Antibody Fv variants against an S-adenosylmethionine decarboxylase proenzyme

The binder covered an exposed strand edge, the helix beside it, the loop joining them and a nearby aromatic patch. This surface belonged to the S-adenosylmethionine decarboxylase proenzyme of a member of the Patescibacteria group. All structures were computed, and every statement about binding came from a prediction of the interface, not a measurement.

Target sequence: MTGLSSPTIHHYVALVKLKSLDNSPAFIRKAAQKIIKSLALTVVKKTSHLFYPQGVTLAYILSESHLLIHTWPEFNTVHIDLVICSYRGMSEFESSVKSAFSKGNIVSARIKEVNFEK

Starting design: VH: EVQLVESGGGLVQPGGSLRLSCAASGFTLTNAAMNWVRQAPGKGLEWVGEIYSYDGDVTTHYAESVKGRFTISRDDSKNSLYLQMNSLKTEDTAVYYCARNLIEIITNNKPRPSSAPWGQGTTVTVSS VL: DIVMTQTPLSLSVTPGQPASISCKSSQSLLQLDGSSLLNWVLQKPGQSPQRLIYEASNRFSGVPDRFSGSGSGTDFTLKISRVEAEDVGVYYCMQIQSPDTFGQGTKLEIK

Modelled complex:
Amino acid sequence: MTGLSSPTIHHYVALVKLKSLDNSPAFIRKAAQKIIKSLALTVVKKTSHLFYPQGVTLAYILSESHLLIHTWPEFNTVHIDLVICSYRGMSEFESSVKSAFSKGNIVSARIKEVNFEK
Amino acid sequence: EVQLVESGGGLVQPGGSLRLSCAASGFTLTNAAMNWVRQAPGKGLEWVGEIYSYDGDVTTHYAESVKGRFTISRDDSKNSLYLQMNSLKTEDTAVYYCARNLIEIITNNKPRPSSAPWGQGTTVTVSS
Amino acid sequence: DIVMTQTPLSLSVTPGQPASISCKSSQSLLQLDGSSLLNWVLQKPGQSPQRLIYEASNRFSGVPDRFSGSGSGTDFTLKISRVEAEDVGVYYCMQIQSPDTFGQGTKLEIK
Repeated sequence: MTGLSSPTIHHYVALVKLKSLDNSPAFIRKAAQKIIKSLALTVVKKTSHLFYPQGVTLAYILSESHLLIHTWPEFNTVHIDLVICSYRGMSEFESSVKSAFSKGNIVSARIKEVNFEK
Repeated sequence: EVQLVESGGGLVQPGGSLRLSCAASGFTLTNAAMNWVRQAPGKGLEWVGEIYSYDGDVTTHYAESVKGRFTISRDDSKNSLYLQMNSLKTEDTAVYYCARNLIEIITNNKPRPSSAPWGQGTTVTVSS
Repeated sequence: DIVMTQTPLSLSVTPGQPASISCKSSQSLLQLDGSSLLNWVLQKPGQSPQRLIYEASNRFSGVPDRFSGSGSGTDFTLKISRVEAEDVGVYYCMQIQSPDTFGQGTKLEIK
């Protein structure tokens, strides 16, 4: 009997280039909260780290895996890494990221779904 | 097709005000990054400012030469972009263009098709 | 503000011959992924500007492949492999980190 399925893993990454990144921890936390809210994700635990001299990392443990955000303010660039076990589509992920960083004037975004070789 | 049409240019005295309009068709301004660029007679292109919005958030930036005097806004019901110009100087004499910026989205290594048109321009003359 | 310096400011080319335009920025335009935030724009006589190249080397849709961009960081080049009569106009490089700035322009003429 193999009526049980393995968990489905949806793994999305985005590299977002902005004209002007607000690298304050308060702004980055608000951006993360926008992503979490727009995708209806549940936070179990969160932590952050401020790098000397400048980068910010936020890590959220979700009920279904995690969200990571890391900034490179010297390049006005943000990396976002989302792993979830319930379905959210690429278009939903893209929209959440664009909304979260809209005030920085997005120049480009490279968005990928990470798949293991089937 | 995607088009931008500027209007509202004219002759104005130094210290006066003028409002330029840019009507967009073929796309909605609510999710677009837009620029104003000007060109003085016989001169090169000069960036004036930008407006970007997504999901209700609006951000503007301005060239130092116009900061505090010019304001970029939009009217979503008319799908139109505006440049409010106050305290005009003779140095502001130019053809004013609106232009859509490229926002490049690459999904799974595949760029999404996009257009980034310029309008045809409207002339502002500031003279005493 | 980032200053963009173009050379030459004027260029006269025999049809079918190559043309090359240099653009230098006062600050690095390099991004984390190795791309550079540098665009090229062409303004043909009596026309509005049109976009040619974004991120230093990528052609916009509809731009002939005889146009190519190269360079990184602070030094950039636009090349036209074989100049045609329709290529006449003024070429601008432009950086797009706010505030955006243009080079002075390079006027291309056919001789």

Binder residues carry the prefix H: (heavy chain) or L: (light chain), and target residues carry none. Numbering is sequential along each chain and follows no antibody scheme. Each design was made from and compared with the incumbent, the best design up to that point.

Design 1. Histidine in place of H:Ile105, in CDR-H3, was predicted to weaken binding and was dropped. The isoleucine had only grazed Glu94 and Lys98 on the helix and Ala109 and Ile111 on the strand. The variant could not be placed reliably, so its contacts were unknown. A polar ring may have suited the space between helix and strand less well than an aliphatic side chain.

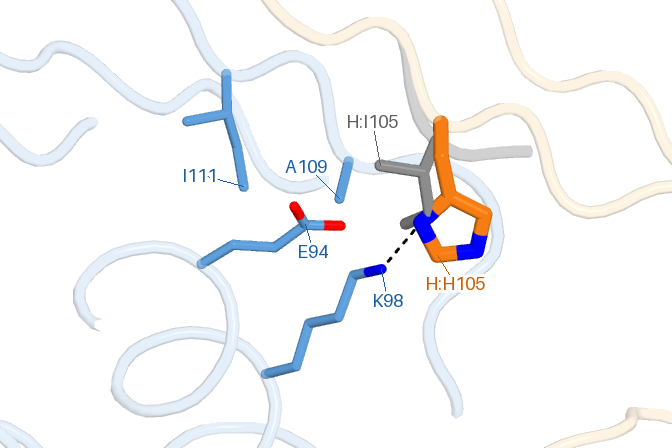
Histidine (orange) in place of H:Ile105 (gray), with target residues Glu94, Lys98, Ala109 and Ile111 in blue. Only one of the repeated predictions is pictured each time, with dashes for its possible hydrogen bonds; the description keeps to bonds found in a majority of the models.

Design 2. Tryptophan in place of L:Asp100, in CDR-L3, left predicted binding about the same, and the incumbent stayed. The aspartate had formed a salt bridge with Lys19, whereas the tryptophan found no lasting partner. Elsewhere, H:Ile105 settled against Glu94 and Lys98 while CDR-H2 lost some packing. The salt bridge appeared dispensable, or else other shifts offset its loss.

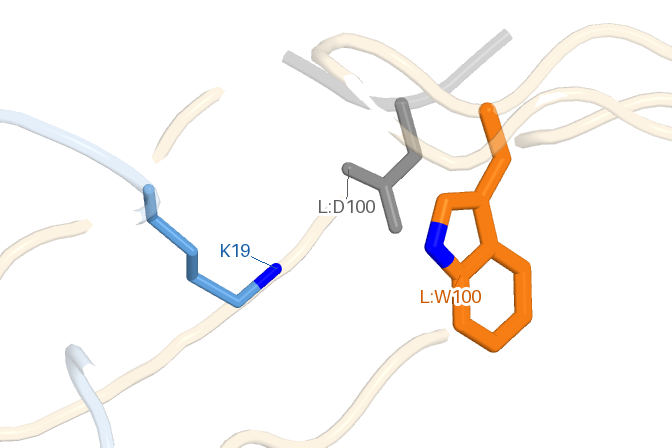
Tryptophan in place of L:Asp100, shown with target Lys19.

Design 3. Leucine in place of H:Asn108, in CDR-H3, was expected to reduce affinity sharply and was not kept. The asparagine had paired its backbone with that of Ile111 and hydrogen-bonded to the backbone of Glu113. No dependable binding geometry emerged for the variant. Leucine's side chain cannot form hydrogen bonds, which may have loosened this end of the strand pairing.

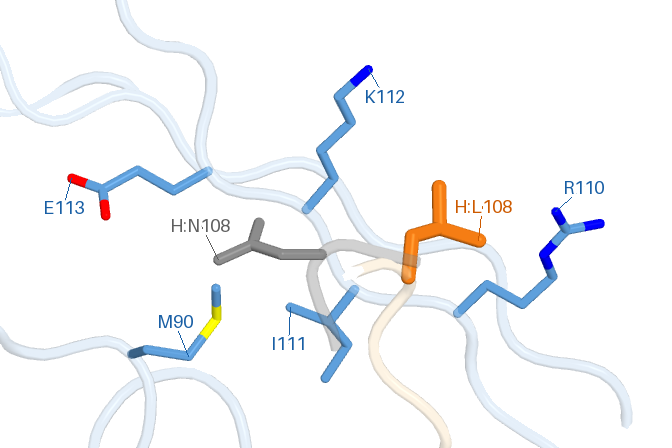
Leucine in place of H:Asn108, with target Met90 and the stretch from Arg110 to Glu113.

Design 4. Aspartate in place of H:Tyr54 (CDR-H2), together with arginine in place of L:Gln31 (CDR-L1), underperformed badly in silico. Neither edit was retained. The tyrosine had rested on Lys98 and Ser99, and the glutamine had just brushed Phe75. The variant's position on the target was uncertain, and the loss could not be assigned to either edit.

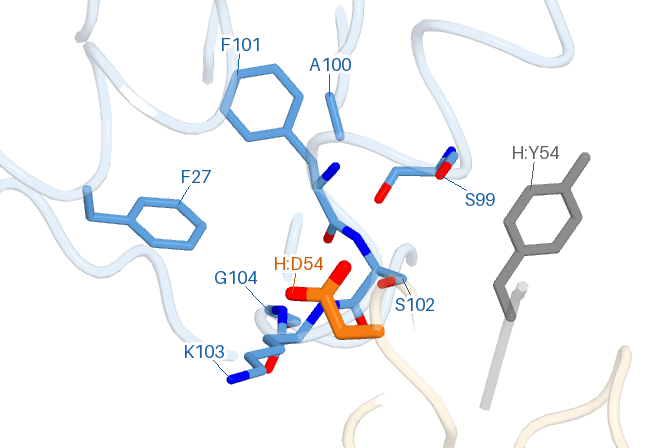
Aspartate in place of H:Tyr54, with the variant laid onto the earlier design's pose near target Phe27 and Ser99 through Gly104.

Design 5. Phenylalanine in place of H:Tyr54, with glutamine in place of L:Ser35 (CDR-L1), performed about level in silico and was not adopted. The ring now lay against Phe27 and Phe101 instead of Lys98 and Ser99, and H:Asp55 lost its hold on Ser99. The glutamine came just within reach of Arg110, where the serine had made no stable contact. New aromatic packing may have balanced the lost interactions.

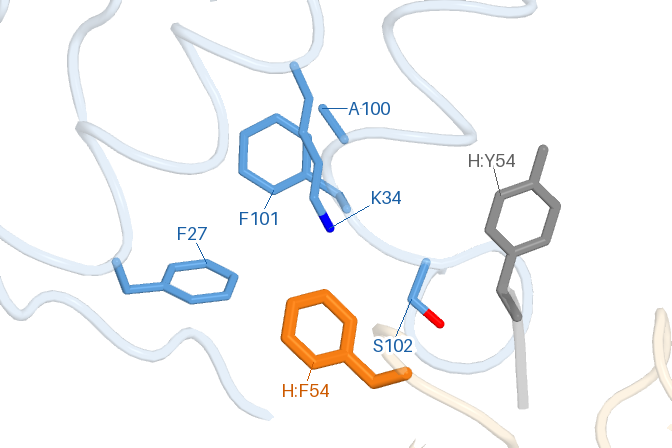
Phenylalanine in place of H:Tyr54, with the old binder laid onto the new pose near target Phe27, Lys34 and Phe101.

Design 6. Arginine in place of H:Asn101, in CDR-H3, was predicted to strengthen binding greatly, and this design became the incumbent. The asparagine had scarcely reached Lys19. The arginine lay along that lysine and hydrogen-bonded to Asn105 and the backbone of Ile106, while H:Tyr52 gained packing against Ile106. Its length and hydrogen-bond donors probably suited this target loop well enough to outweigh the nearby positive charge of Lys19.

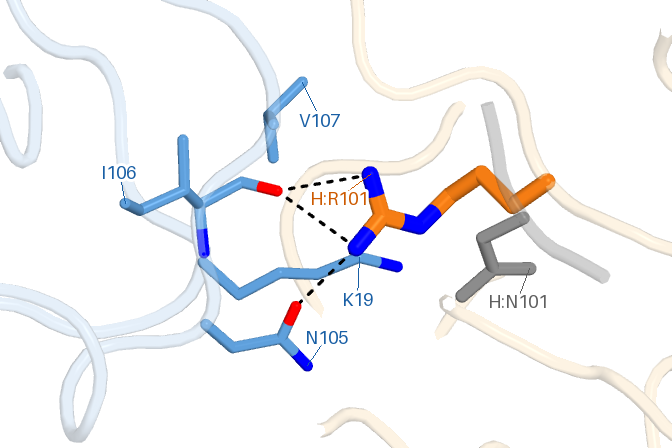
Arginine in place of H:Asn101, among target Lys19, Asn105, Ile106 and Val107.

Design 7. With histidine in place of L:Leu32, in CDR-L1, expected affinity fell steeply, so the leucine stayed. Both side chains sat against Trp72, Phe75 and Thr77, and those contacts alone did not explain the result. Burying a polar imidazole on this largely aromatic patch may have been costly. The backbone hydrogen bond from L:Ile96 to Lys19 also disappeared.

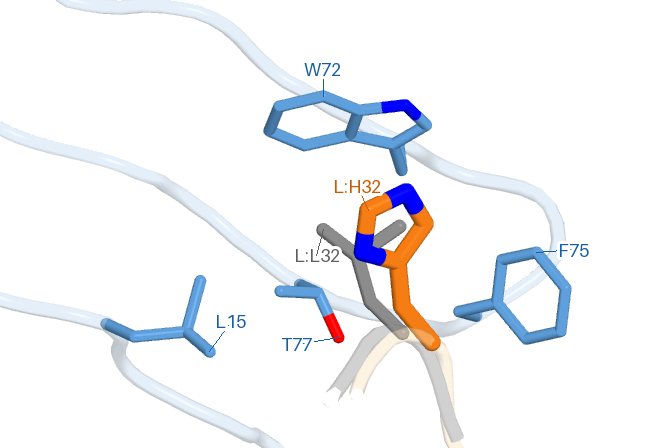
Histidine in place of L:Leu32, with target Leu15, Trp72, Phe75 and Thr77.

Design 8. Lysine in place of H:Arg112, in CDR-H3, was predicted to weaken binding greatly and was discarded. The arginine had formed a salt bridge with Glu94 despite lying near Lys98. Lysine kept the charge but held no steady contact, and the hydrogen bonds from H:Asn108 to Ile111 and from H:Asn109 to Lys112 were lost. The reach and shape of the guanidinium group seemed to matter beyond its charge.

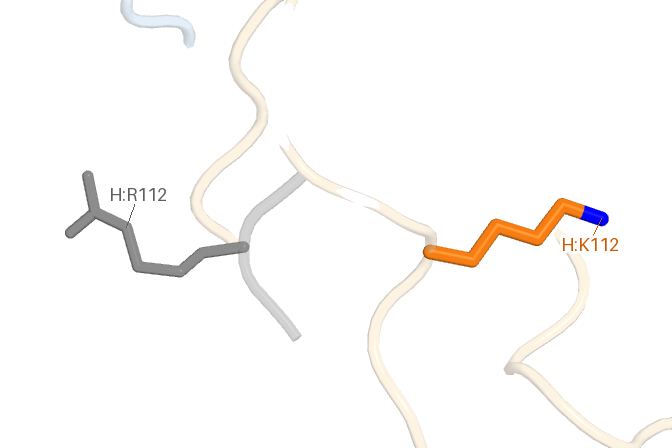
Lysine in place of H:Arg112, with the old binder laid onto the new pose and no target residue close enough to draw.

Design 9. Serine in place of H:Arg112 underperformed the incumbent by a wide margin in silico, and the arginine remained. The short side chain offered nothing to replace the Glu94 salt bridge. H:Glu104 also lost its backbone pairing with Val107, and H:Asn109 its bond to Lys112. Both replacements at this position suggested that arginine helped hold CDR-H3 against the strand.

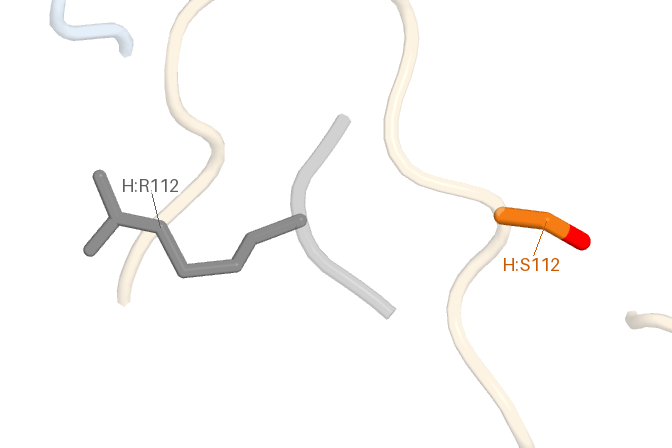
Serine in place of H:Arg112, with the old binder laid onto the new pose and no target residue within drawing range.

Design 10. Alanine in place of H:Tyr52, in CDR-H2, was expected to reduce affinity severely and was set aside. The tyrosine had covered Ser102, Asn105 and Ile106, where the helix gave way to the loop. Alanine engaged none of them, and H:Asp57 lost its contacts with Ser102. A methyl group was probably too small to fill the space.

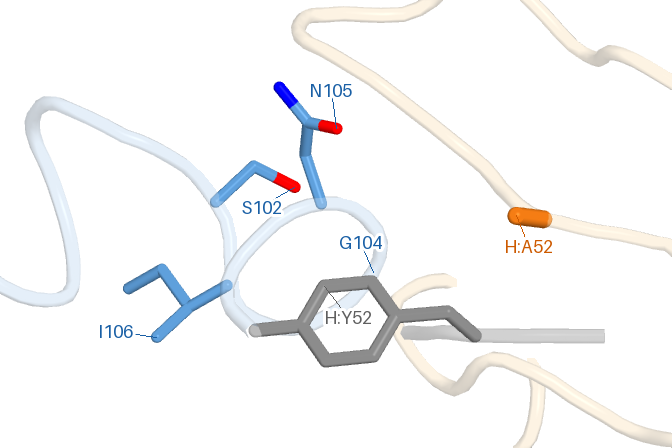
Alanine in place of H:Tyr52, with target Ser102, Gly104, Asn105 and Ile106.

Design 11. Phenylalanine in place of both H:Tyr52 and H:Glu104 (CDR-H3) was predicted to weaken binding greatly, leaving the incumbent unchanged. H:Phe52 kept the tyrosine's packing partners. H:Phe104 kept the backbone hydrogen bonds to Val107 and Ala109 and added contact with Ser108. The contacts did not account for the loss, and neither edit was tested alone.

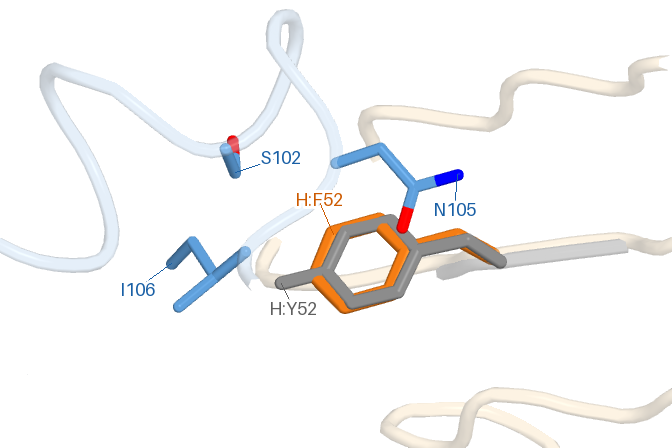
Phenylalanine in place of H:Tyr52, with target Ser102, Asn105 and Ile106.

Design 12. Valine in place of both H:Glu104 and H:Ile106, in CDR-H3, outperformed the incumbent in silico, and both edits were carried forward. Backbone pairing persisted from H:Val104 to Val107 and Ala109, and from H:Val106 to Ala109 and Ile111, as did packing against Arg110. H:Thr107 gained a hydrogen bond to Glu94 and L:Asp33 packed against Arg110, although CDR-H2 lost some contacts. Valine's preference for an extended backbone may have helped, but the two edits' shares could not be separated.

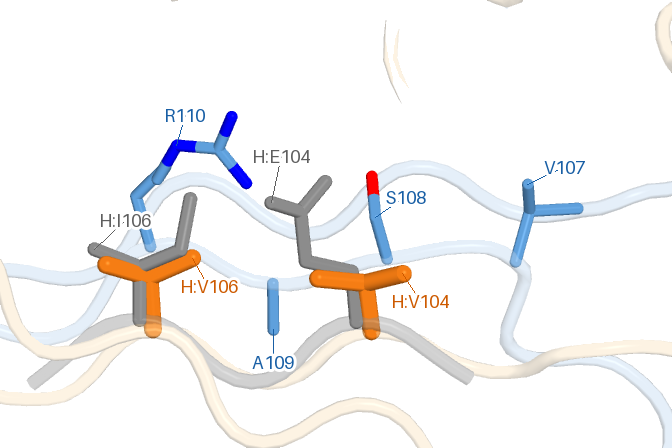
Valine in place of H:Glu104 and H:Ile106, alongside target Val107, Ser108, Ala109 and Arg110.

Design 13. Glutamine in place of L:Asp33, in CDR-L1, was expected to reduce affinity and was not kept. The glutamine still lay against Arg110 and also touched Leu15, but the aspartate's salt bridge to Arg110 was gone. L:Gln31 switched its hydrogen bond from Lys17 to Ser108, and L:Ser35 gained one to Arg110. These neutral contacts apparently did not replace a negative charge on a basic surface.

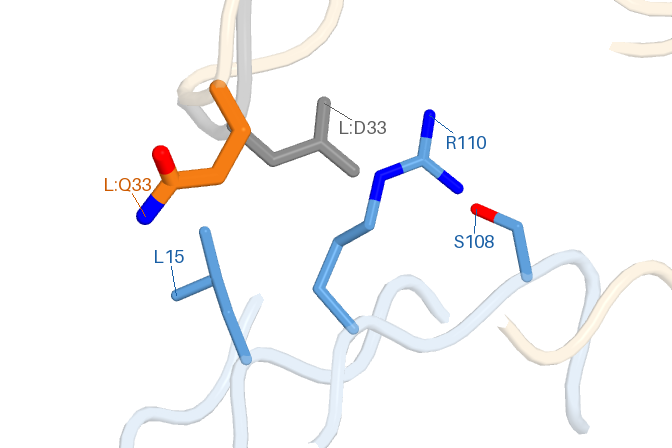
Glutamine in place of L:Asp33, with target Leu15, Ser108 and Arg110.

Design 14. Valine in place of H:Ile103, in CDR-H3, made little difference to predicted binding, and the isoleucine stayed. It had packed against Ile106, whereas the shorter valine only skimmed Ile106 and Val107. The salt bridge between L:Asp100 and Lys19 also vanished, again with no evident cost.

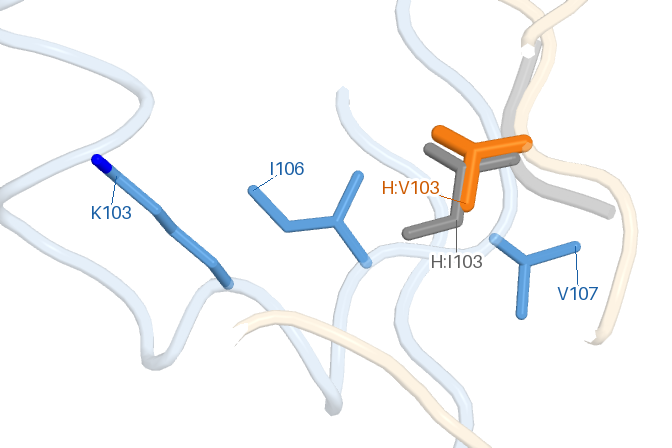
Valine in place of H:Ile103, with target Lys103, Ile106 and Val107.

Design 15. Isoleucine in place of H:Thr107, in CDR-H3, was expected to enhance affinity and gave a new incumbent. The threonine had touched Met90 and hydrogen-bonded to Glu94. Isoleucine gave up that bond but packed against both Met90 and Ile111, suggesting that this spot preferred a nonpolar side chain. H:Glu50 also regained its bond to Asn105, and H:Tyr52 its contact with Ser102 and Ile106.

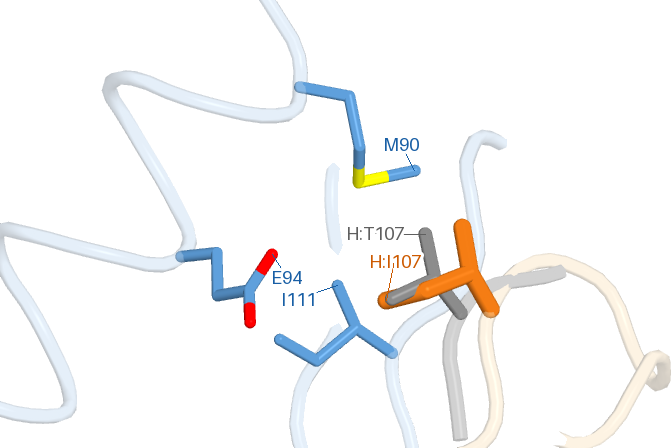
Isoleucine in place of H:Thr107, with target Met90, Glu94 and Ile111.

Design 16. Valine in place of H:Ile107 roughly matched the incumbent in silico and did not displace it. The valine stayed against Met90 but no longer packed against Ile111. Nonpolar character therefore seemed more important here than the extra reach of isoleucine.

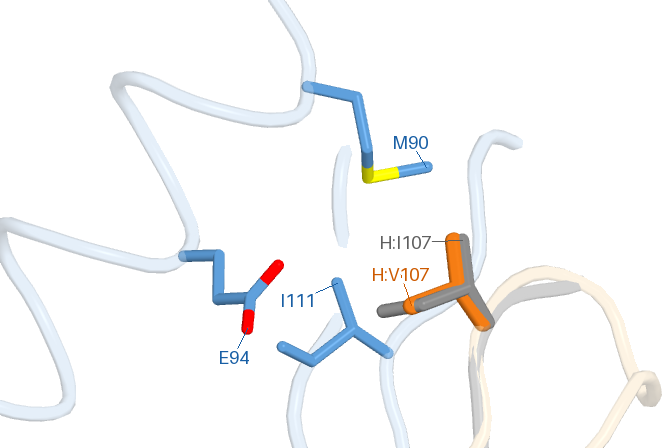
Valine in place of H:Ile107, with target Met90, Glu94 and Ile111.

Design 15 was the best overall. It carried arginine in place of H:Asn101, valine in place of H:Glu104 and H:Ile106, and isoleucine in place of H:Thr107. It far outperformed the starting design in silico, and its interface was predicted with confidence.

Final design: VH: EVQLVESGGGLVQPGGSLRLSCAASGFTLTNAAMNWVRQAPGKGLEWVGEIYSYDGDVTTHYAESVKGRFTISRDDSKNSLYLQMNSLKTEDTAVYYCARRLIVIVINNKPRPSSAPWGQGTTVTVSS VL: DIVMTQTPLSLSVTPGQPASISCKSSQSLLQLDGSSLLNWVLQKPGQSPQRLIYEASNRFSGVPDRFSGSGSGTDFTLKISRVEAEDVGVYYCMQIQSPDTFGQGTKLEIK

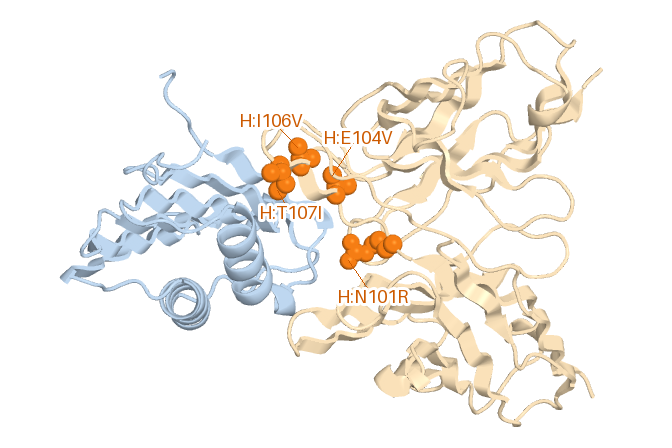
The whole final complex, with the target in pale blue, the binder in pale orange and the side chains that differ from the start as orange spheres.

The predictions favored a binder whose CDR-H3 paired backbone to backbone with the target strand from Val107 to Ile111. Along that segment they favored valines at H:104 and H:106, tested only as a pair, and isoleucine or valine at H:107 against Met90. Isoleucine was preferred to histidine at H:105 and asparagine to leucine at H:108. Arginines suited both flanks, with H:101 bonding to the loop at Asn105 and Ile106, and H:112 pairing with Glu94. Outside CDR-H3, the preferred residues were tyrosine at H:52 over the end of the helix, leucine at L:32 on the aromatic patch and aspartate at L:33 beside Arg110 and Lys17.

The models tolerated valine at H:103, tryptophan at L:100, and phenylalanine at H:54 combined with glutamine at L:35. They argued against putting histidine at either aliphatic position tested, cutting H:Tyr52 back to alanine, neutralizing L:Asp33 or replacing H:Arg112, even with lysine. They also disfavored two combinations whose parts remained unresolved: aspartate at H:54 with arginine at L:31, and phenylalanine at both H:52 and H:104.